The binder covers a largely hydrophobic surface on a bacterial Zn-dependent hydrolase, running from the target's N-terminus and first helix across a second helix to a neighbouring strand and loops.

Target sequence: MLDPHRTLAELQELRRRTSNELGAQRVAYTPPWHAARAFLNEQLADLPVTAETDPAGNLWVTLPGVSKQELWIGGHLDSVPNGGWLDGCLNVFAGLEVLRRVNTQYAGRPPVTVRLVDWADEFEA

Starting design, a 63-residue minibinder: SRQEELFFIFYEALDALPLHQYETLIEHASKVAAILSMKDEKKQDKEIDKLMKVLYKIIKENQ

Backbone model:
Amino acid sequence: MLDPHRTLAELQELRRRTSNELGAQRVAYTPPWHAARAFLNEQLADLPVTAETDPAGNLWVTLPGVSKQELWIGGHLDSVPNGGWLDGCLNVFAGLEVLRRVNTQYAGRPPVTVRLVDWADEFEA
Amino acid sequence: SRQEELFFIFYEALDALPLHQYETLIEHASKVAAILSMKDEKKQDKEIDKLMKVLYKIIKENQ
């Protein structure tokens, strides 16, 4: 079962770590963005997932499935300067809840591989 | 609040879906974030109402 209270607590903590009075400060590859990536990794500790960064800087969190098929879900932790507290990152933490449910529902052996992706926006205009 | 209600109903809809439909509903997370970021309260209320109807339909159709 998905836990919306856990997601809300995670988003509020992310906000506390990475925002100021003007909004979210998670510009890609800056200290607040790195703090957001670290916070996400903390939440993965008790899941049977791997976490890998690709050459473009995207983070791929993988829950291996029993078939060759994959389901990708994702968002982005980065924000514009003074951005909204939910934009992009709600996708990430909702996706994390989906990973948690899929892991529990299928006892760590889902029928397809599920990947949570945090898109790095290093070329954002 | 209406904003909290939308957030929790979104999760109820996610919880109702079968595995192969999670990608589609996760795209709705972007809509939830956009709606909750609106400054125009009248427009925000209208968008909340519209998305709530979609989410309630998803919940009903998937038990």

All structures and binding outcomes here are predicted in silico, with nothing measured.

From the binder's first helix, F7, F8, Y11 and L14 meet the target's N-terminal stretch, while D15 pairs with target R101. The binder's second helix, from L19 to L36, lies along target L71, I73, L86 and the helix carrying L90, N91, A94 and V98. Each step mutates the working design, the best binder variant so far.

## Step 1: Y11Q

Y11Q is predicted to destabilize the complex severely. The tyrosine sits among target L2, P4, T7, A94 and E97 and hydrogen-bonds to T7. The glutamine variant cannot be placed reliably on the target, which suggests that a flexible polar side chain is a poor substitute for the ring. Y11 stays.

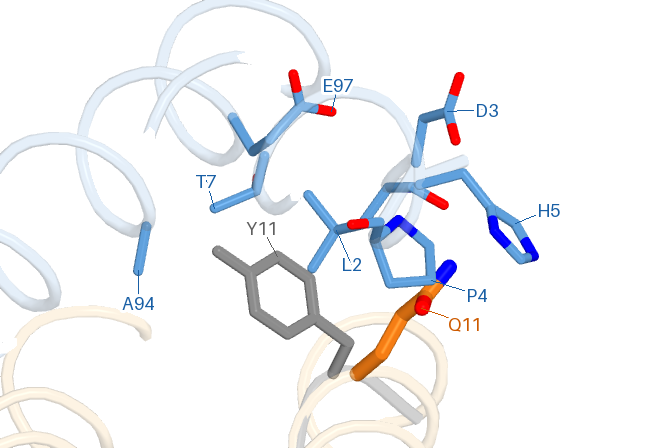
Y11Q laid onto the earlier pose near target L2, P4, T7, A94 and E97, with the old side chain gray, the new one orange and target residues blue. Each close-up shows one of several predicted models, with close polar atoms joined by dashes; some don't hold up in repeat predictions, and the text doesn't count them.

## Step 2: Y11F and D15E

With Y11F and D15E, predicted binding is stronger. F11 gives up the hydrogen bond to target T7 but still rests against L2, P4, T7 and A94, a mostly nonpolar pocket that seems not to need the hydroxyl. E15 preserves the aspartate's salt bridge to target R101 and hydrogen bond to the L2 backbone. Neither mutation can be credited alone, and both enter the working design.

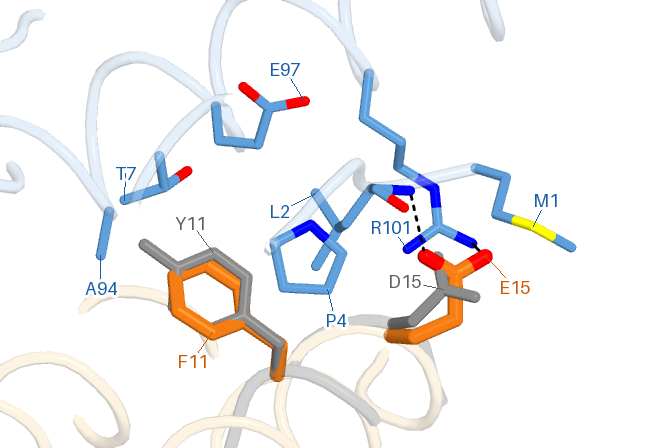
Y11F and D15E with target M1, L2, P4, T7, A94 and R101.

## Step 3: F11V and Y22F

The F11V and Y22F variant underperforms badly in silico and is dropped. No reliable binding geometry emerges, so its contacts are unknown. Valine probably underfills the pocket of F11, while phenylalanine lacks the hydroxyl with which Y22 can bond to target R101. Either loss could matter.

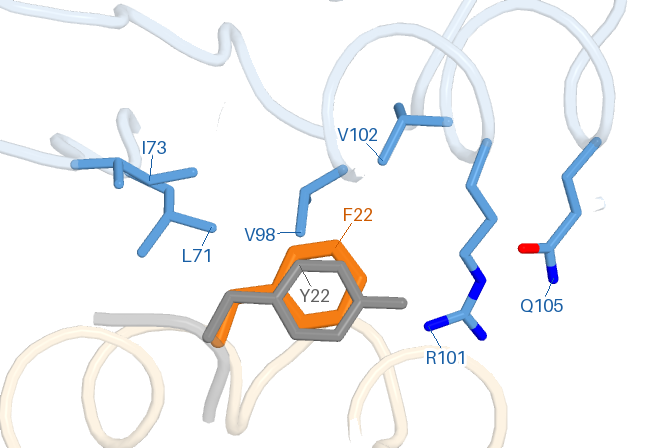
Y22F beside target L71, V98, R101 and V102.

## Step 4: V32P

V32P is predicted to be very harmful. Both residues touch target L90, so contacts do not explain the result. Proline lacks a backbone amide hydrogen and probably distorts the binder's second helix. V32 is retained.

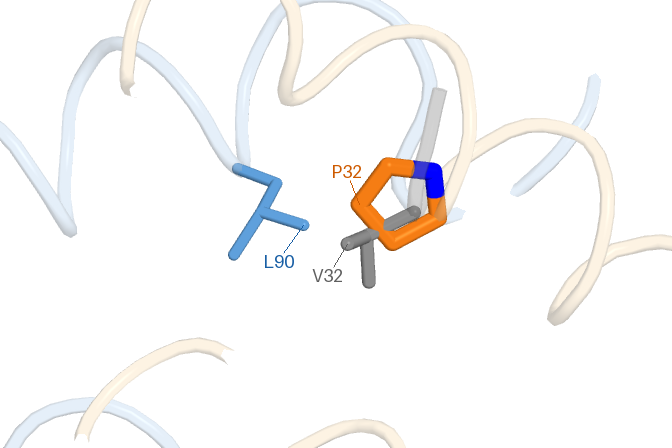
V32P next to target L90.

## Step 5: A29F

Predicted binding is much weaker with A29F. Alanine fits closely against target L90 and N91. The ring instead reaches I73, N91 and A94, and binder I26 loses its hold on N91. The bulk likely wedges the two helices apart, and A29 remains.

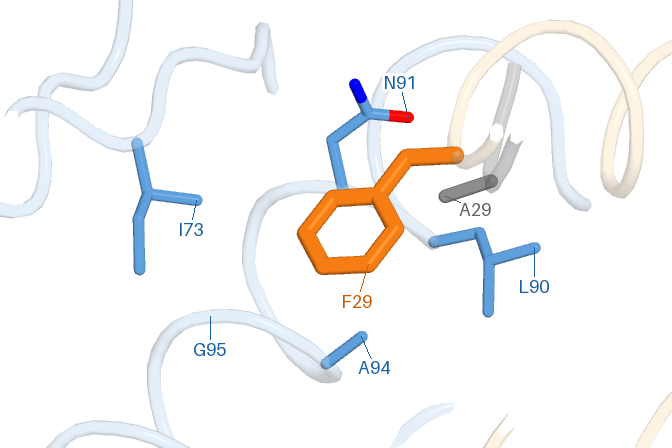
A29F among target I73, L90, N91 and A94.

## Step 6: F11W

F11W strongly underperforms in silico and is set aside. Tryptophan keeps the phenylalanine's partners and adds target E97, but binder F7, one turn away, loses target P4 and L11. The larger ring may fit only by displacing its neighbour.

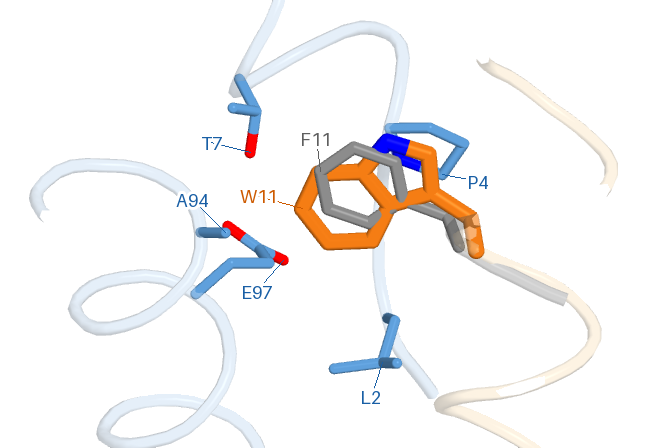
F11W with target L2, P4, T7, A94 and E97.

## Step 7: E23Q and I58L

E23Q and I58L are predicted to be harmless, with no clear gain. E23 only grazes the target strand, whereas Q23 lies against L71 and W72 and hydrogen-bonds to the W72 backbone. Position 58, in the binder's third helix, has no lasting target contact with either side chain. The working design is unchanged.

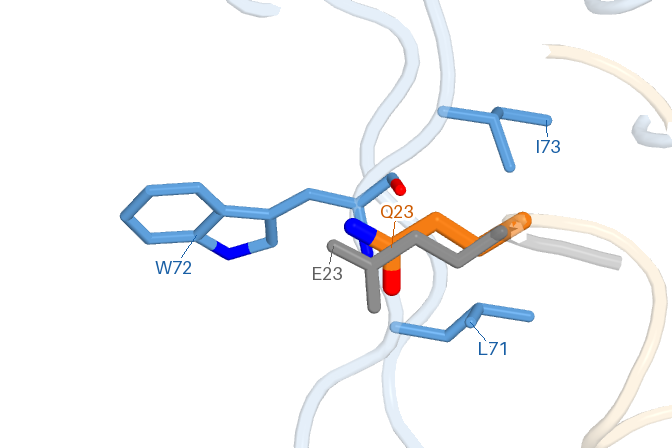
E23Q along target L71, W72 and I73.

## Step 8: F8L and E23K

F8L with E23K leaves predicted binding about the same. Binder L8 keeps target P4 but lets go of H5, and K23 skims the strand as lightly as the glutamate does. Both positions appear tolerant, and neither mutation is carried forward.

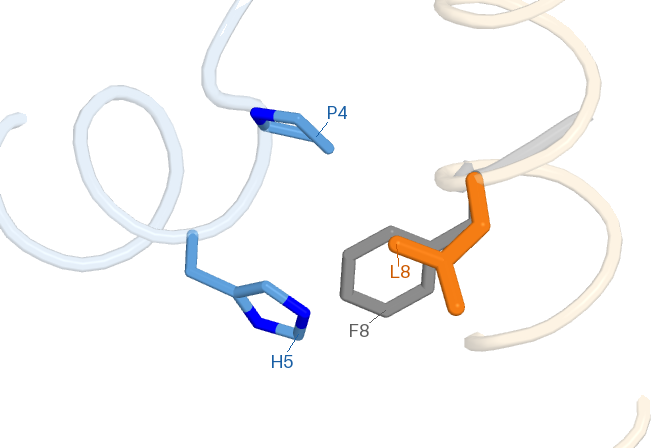
F8L beside target P4 and H5.

## Step 9: A29H and A33Y

Together, A29H and A33Y are predicted to destabilize the complex greatly. H29 hydrogen-bonds to the target N91 backbone, but binder I26 loses its own bond to N91. Y33 leaves target L86 and L90 for H76, D87 and G88. This face of the helix probably lies too close to the target for large rings, and both alanines stay.

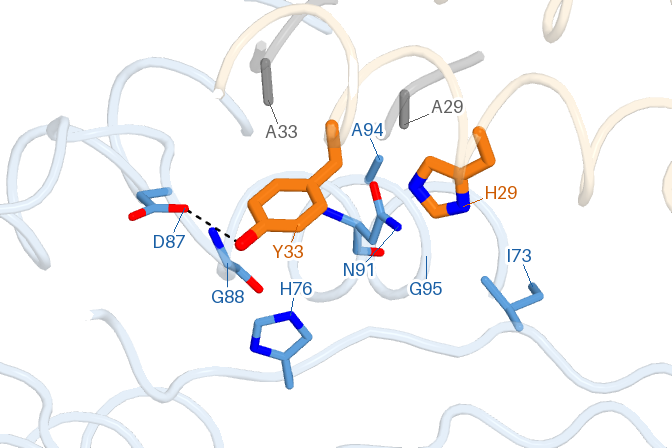
A29H and A33Y near target H76, D87, G88, N91 and A94.

## Step 10: E15Y and S37L

The variant with E15Y and S37L is predicted to bind far more weakly and is discarded. Y15 forfeits the salt bridge to target R101 and the hydrogen bond to the L2 backbone. L37 settles against target G84, which serine hardly reaches. Losing the acid is a plausible cause, though the pair does not isolate it.

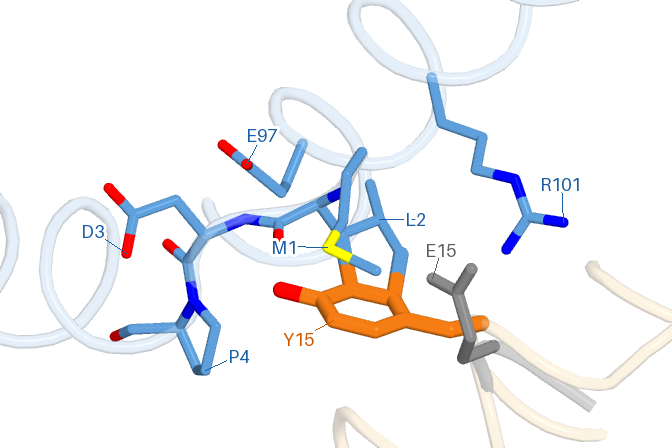
E15Y with target M1, L2, P4 and R101.

## Step 11: F7V

F7V weakens predicted binding sharply. The phenylalanine spans P4, L8 and L11 on the target's first helix, while valine reaches only L8. A short, branched side chain seems unable to cover this nonpolar patch, so F7 is kept.

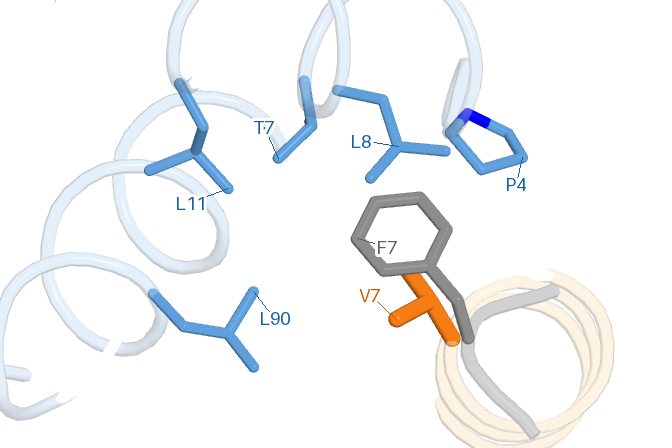
F7V facing target P4, T7, L8 and L11.

## Step 12: S37E

S37E is predicted to stabilize the complex. Where serine just brushes target G84, glutamate lies against G84 and L86 and hydrogen-bonds to the backbone of W85, L86 and D87. The loop's amide groups likely cradle the carboxylate, anchoring this end of the binder's second helix. E37 joins the working design.

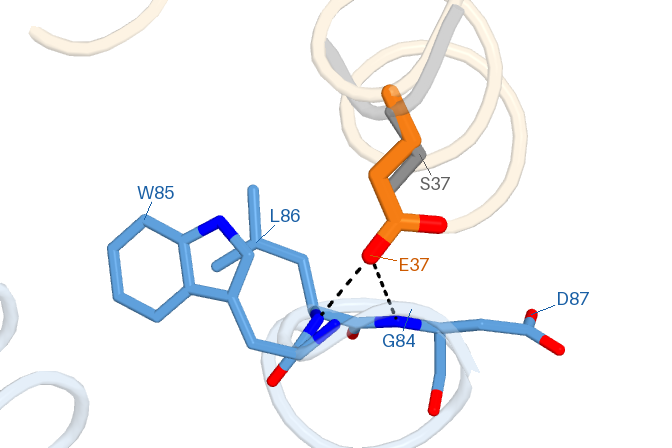
S37E at target G84, W85, L86 and D87.

## Step 13: F11W

On the design that now carries E37, F11W underperforms in silico. Both rings touch target L2, P4, T7, A94 and E97, but with tryptophan, binder F7 loses target L11 and L90. As in step 6, crowding is the likely cause, and F11 stays.

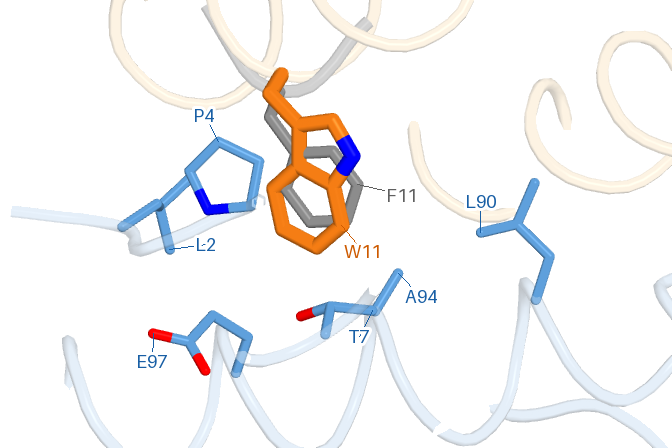
F11W among target L2, P4, T7, L90, A94 and E97.

## Step 14: E15A and A29M

E15A combined with A29M is predicted to be harmful. A15 keeps its backbone hydrogen bond to target R101 but cannot make the salt bridge or the bond to L2. M29 trades target L90 for I73 and A94, much as phenylalanine does. Lost charge, added bulk or both may be responsible, and neither mutation is kept.

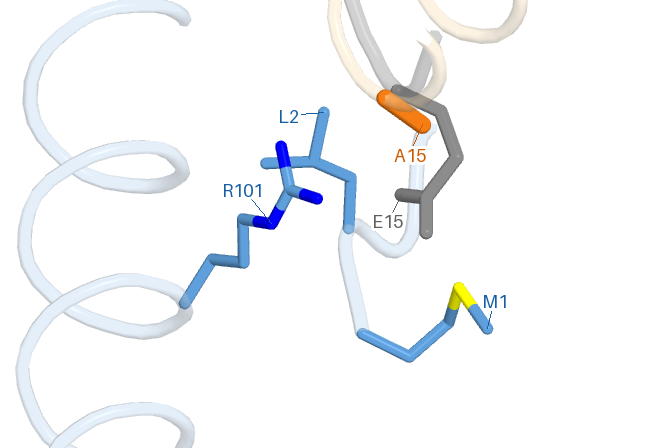
E15A beside target M1, L2 and R101.

## Step 15: E15K and Y22W

Predicted binding is weaker with E15K and Y22W. K15 still touches target M1 and L2, but loses the glutamate's polar bonds and brings a like charge near R101. W22 retains target V98 while losing V102 and the hydrogen bond to R101. Both mutations release that arginine, which may explain the outcome. The working design stands.

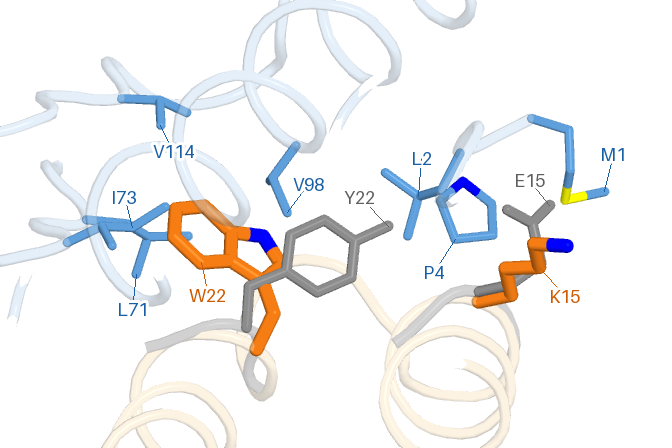
E15K and Y22W with target M1, L2, L71, I73 and V98.

## Step 16: E23W and S30T

E23W and S30T come out about level with the working design in silico and are not adopted. In this design E23 rests on target L71 and W72, which tryptophan only brushes. T30 preserves the serine's hydrogen bond to target N91, so either small hydroxyl side chain appears to serve.

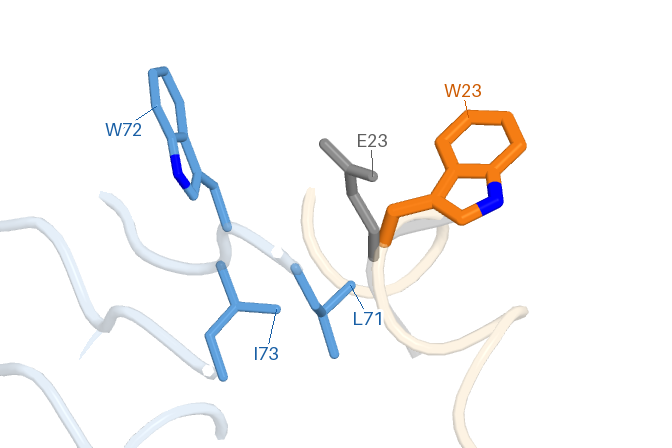
E23W near target L71, W72 and I73.

## Step 17: E23K and A33L

E23K with A33L is predicted to be highly destabilizing, and both are dropped. K23 keeps target L71 but loses W72. L33 leaves target L90 and extends to D87 and G88, while binder L36 loses target L86 and binder E37 loses its bonds to W85 and L86. Since E23K is tolerated in step 8, leucine crowding the loop is the likelier cause.

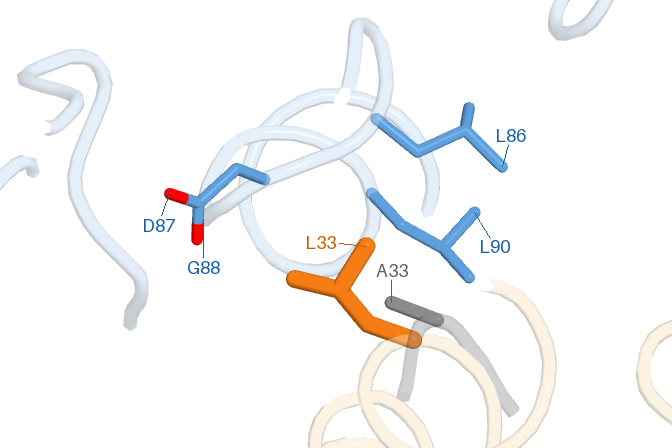
A33L against target L86, D87, G88 and L90.

## Step 18: L17M and I26N

With L17M and I26N, the design is predicted to bind more tightly. M17, in the loop between the binder's first two helices, makes a backbone hydrogen bond to target R101, which leucine scarcely contacts. N26 gives up target A94, keeps I73 and the backbone bond to N91, and adds a hydrogen bond to the G74 backbone. Its amide may satisfy an exposed strand edge, though the two contributions are not separated. Both mutations are carried forward.

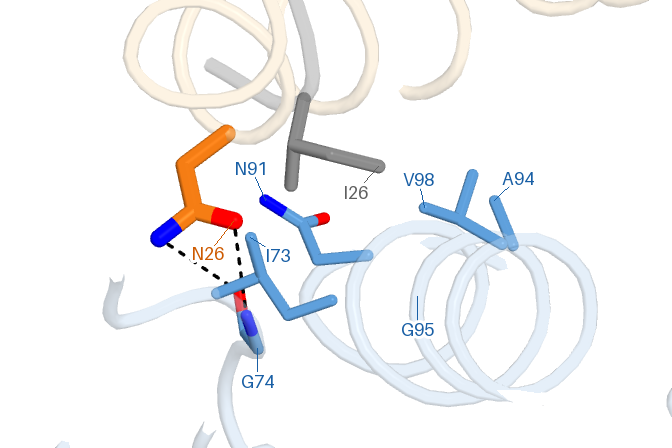
I26N among target I73, G74, N91 and A94.

## Step 19: E15D and A33S

E15D and A33S make little difference to predicted binding and are not taken up. D15 reproduces the glutamate's contacts, although binder M17 loses its bond to target R101. S33 keeps target L86 but not L90. Either acid seems adequate at position 15, hinting that Y11F matters more in step 2, and serine appears small enough for position 33.

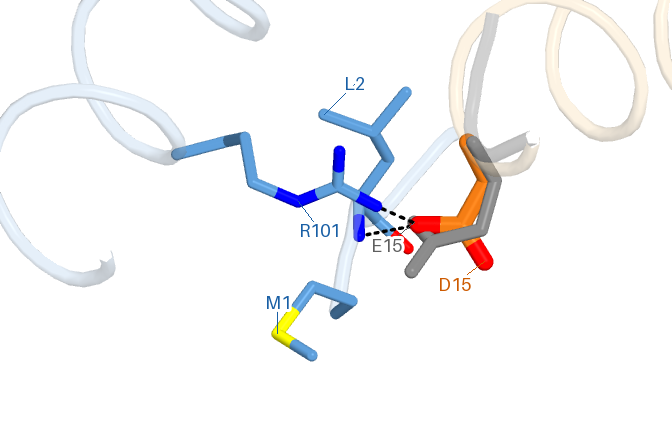
E15D with target M1, L2 and R101.

## The final design

The best variant in the series is the working design from step 18. It carries Y11F, D15E, L17M, I26N and S37E, and outperforms the start in silico by a wide margin.

Final sequence: SRQEELFFIFFEALEAMPLHQYETLNEHASKVAAILEMKDEKKQDKEIDKLMKVLYKIIKENQ

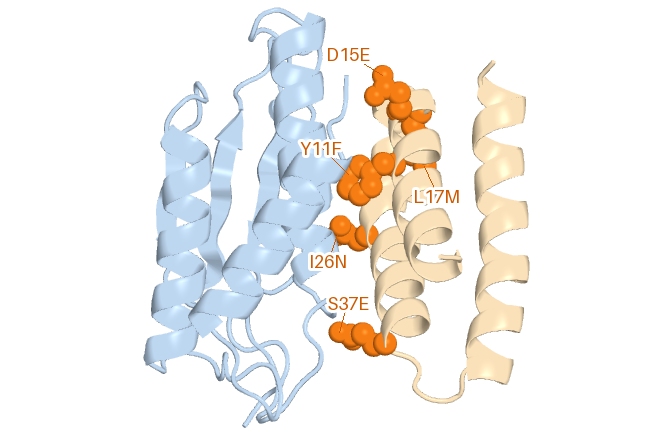
The whole final complex, with the target pale blue, the binder pale orange and side chains that differ from the start as orange spheres.

## What this target wants

On the binder's first helix, the predictions favor phenylalanine at position 7, spanning target P4, L8 and L11, and at position 11, between target L2, P4, T7 and A94. They also favor an acid at position 15 and tyrosine at 22, both engaging target R101, though that evidence comes from paired mutations.

Along the second helix, they favor a close nonpolar fit supported by hydrogen bonds to the target's backbone. Glutamate at 37, bonding to the target's W85 to D87 loop, is the one gain isolated by a single mutation. Asparagine at 26, bonding to target G74, is favored together with methionine at 17. Binder L19, V32 and L36 supply hydrophobic contact, while position 29 suits alanine, 33 alanine or serine, and 30 serine or threonine. Positions 8, 23 and 58 appear to tolerate the changes tried.

The predictions argue against valine at 7, glutamine or tryptophan at 11, loss of the acid at 15, bulky side chains at 29 or 33, and proline at 32.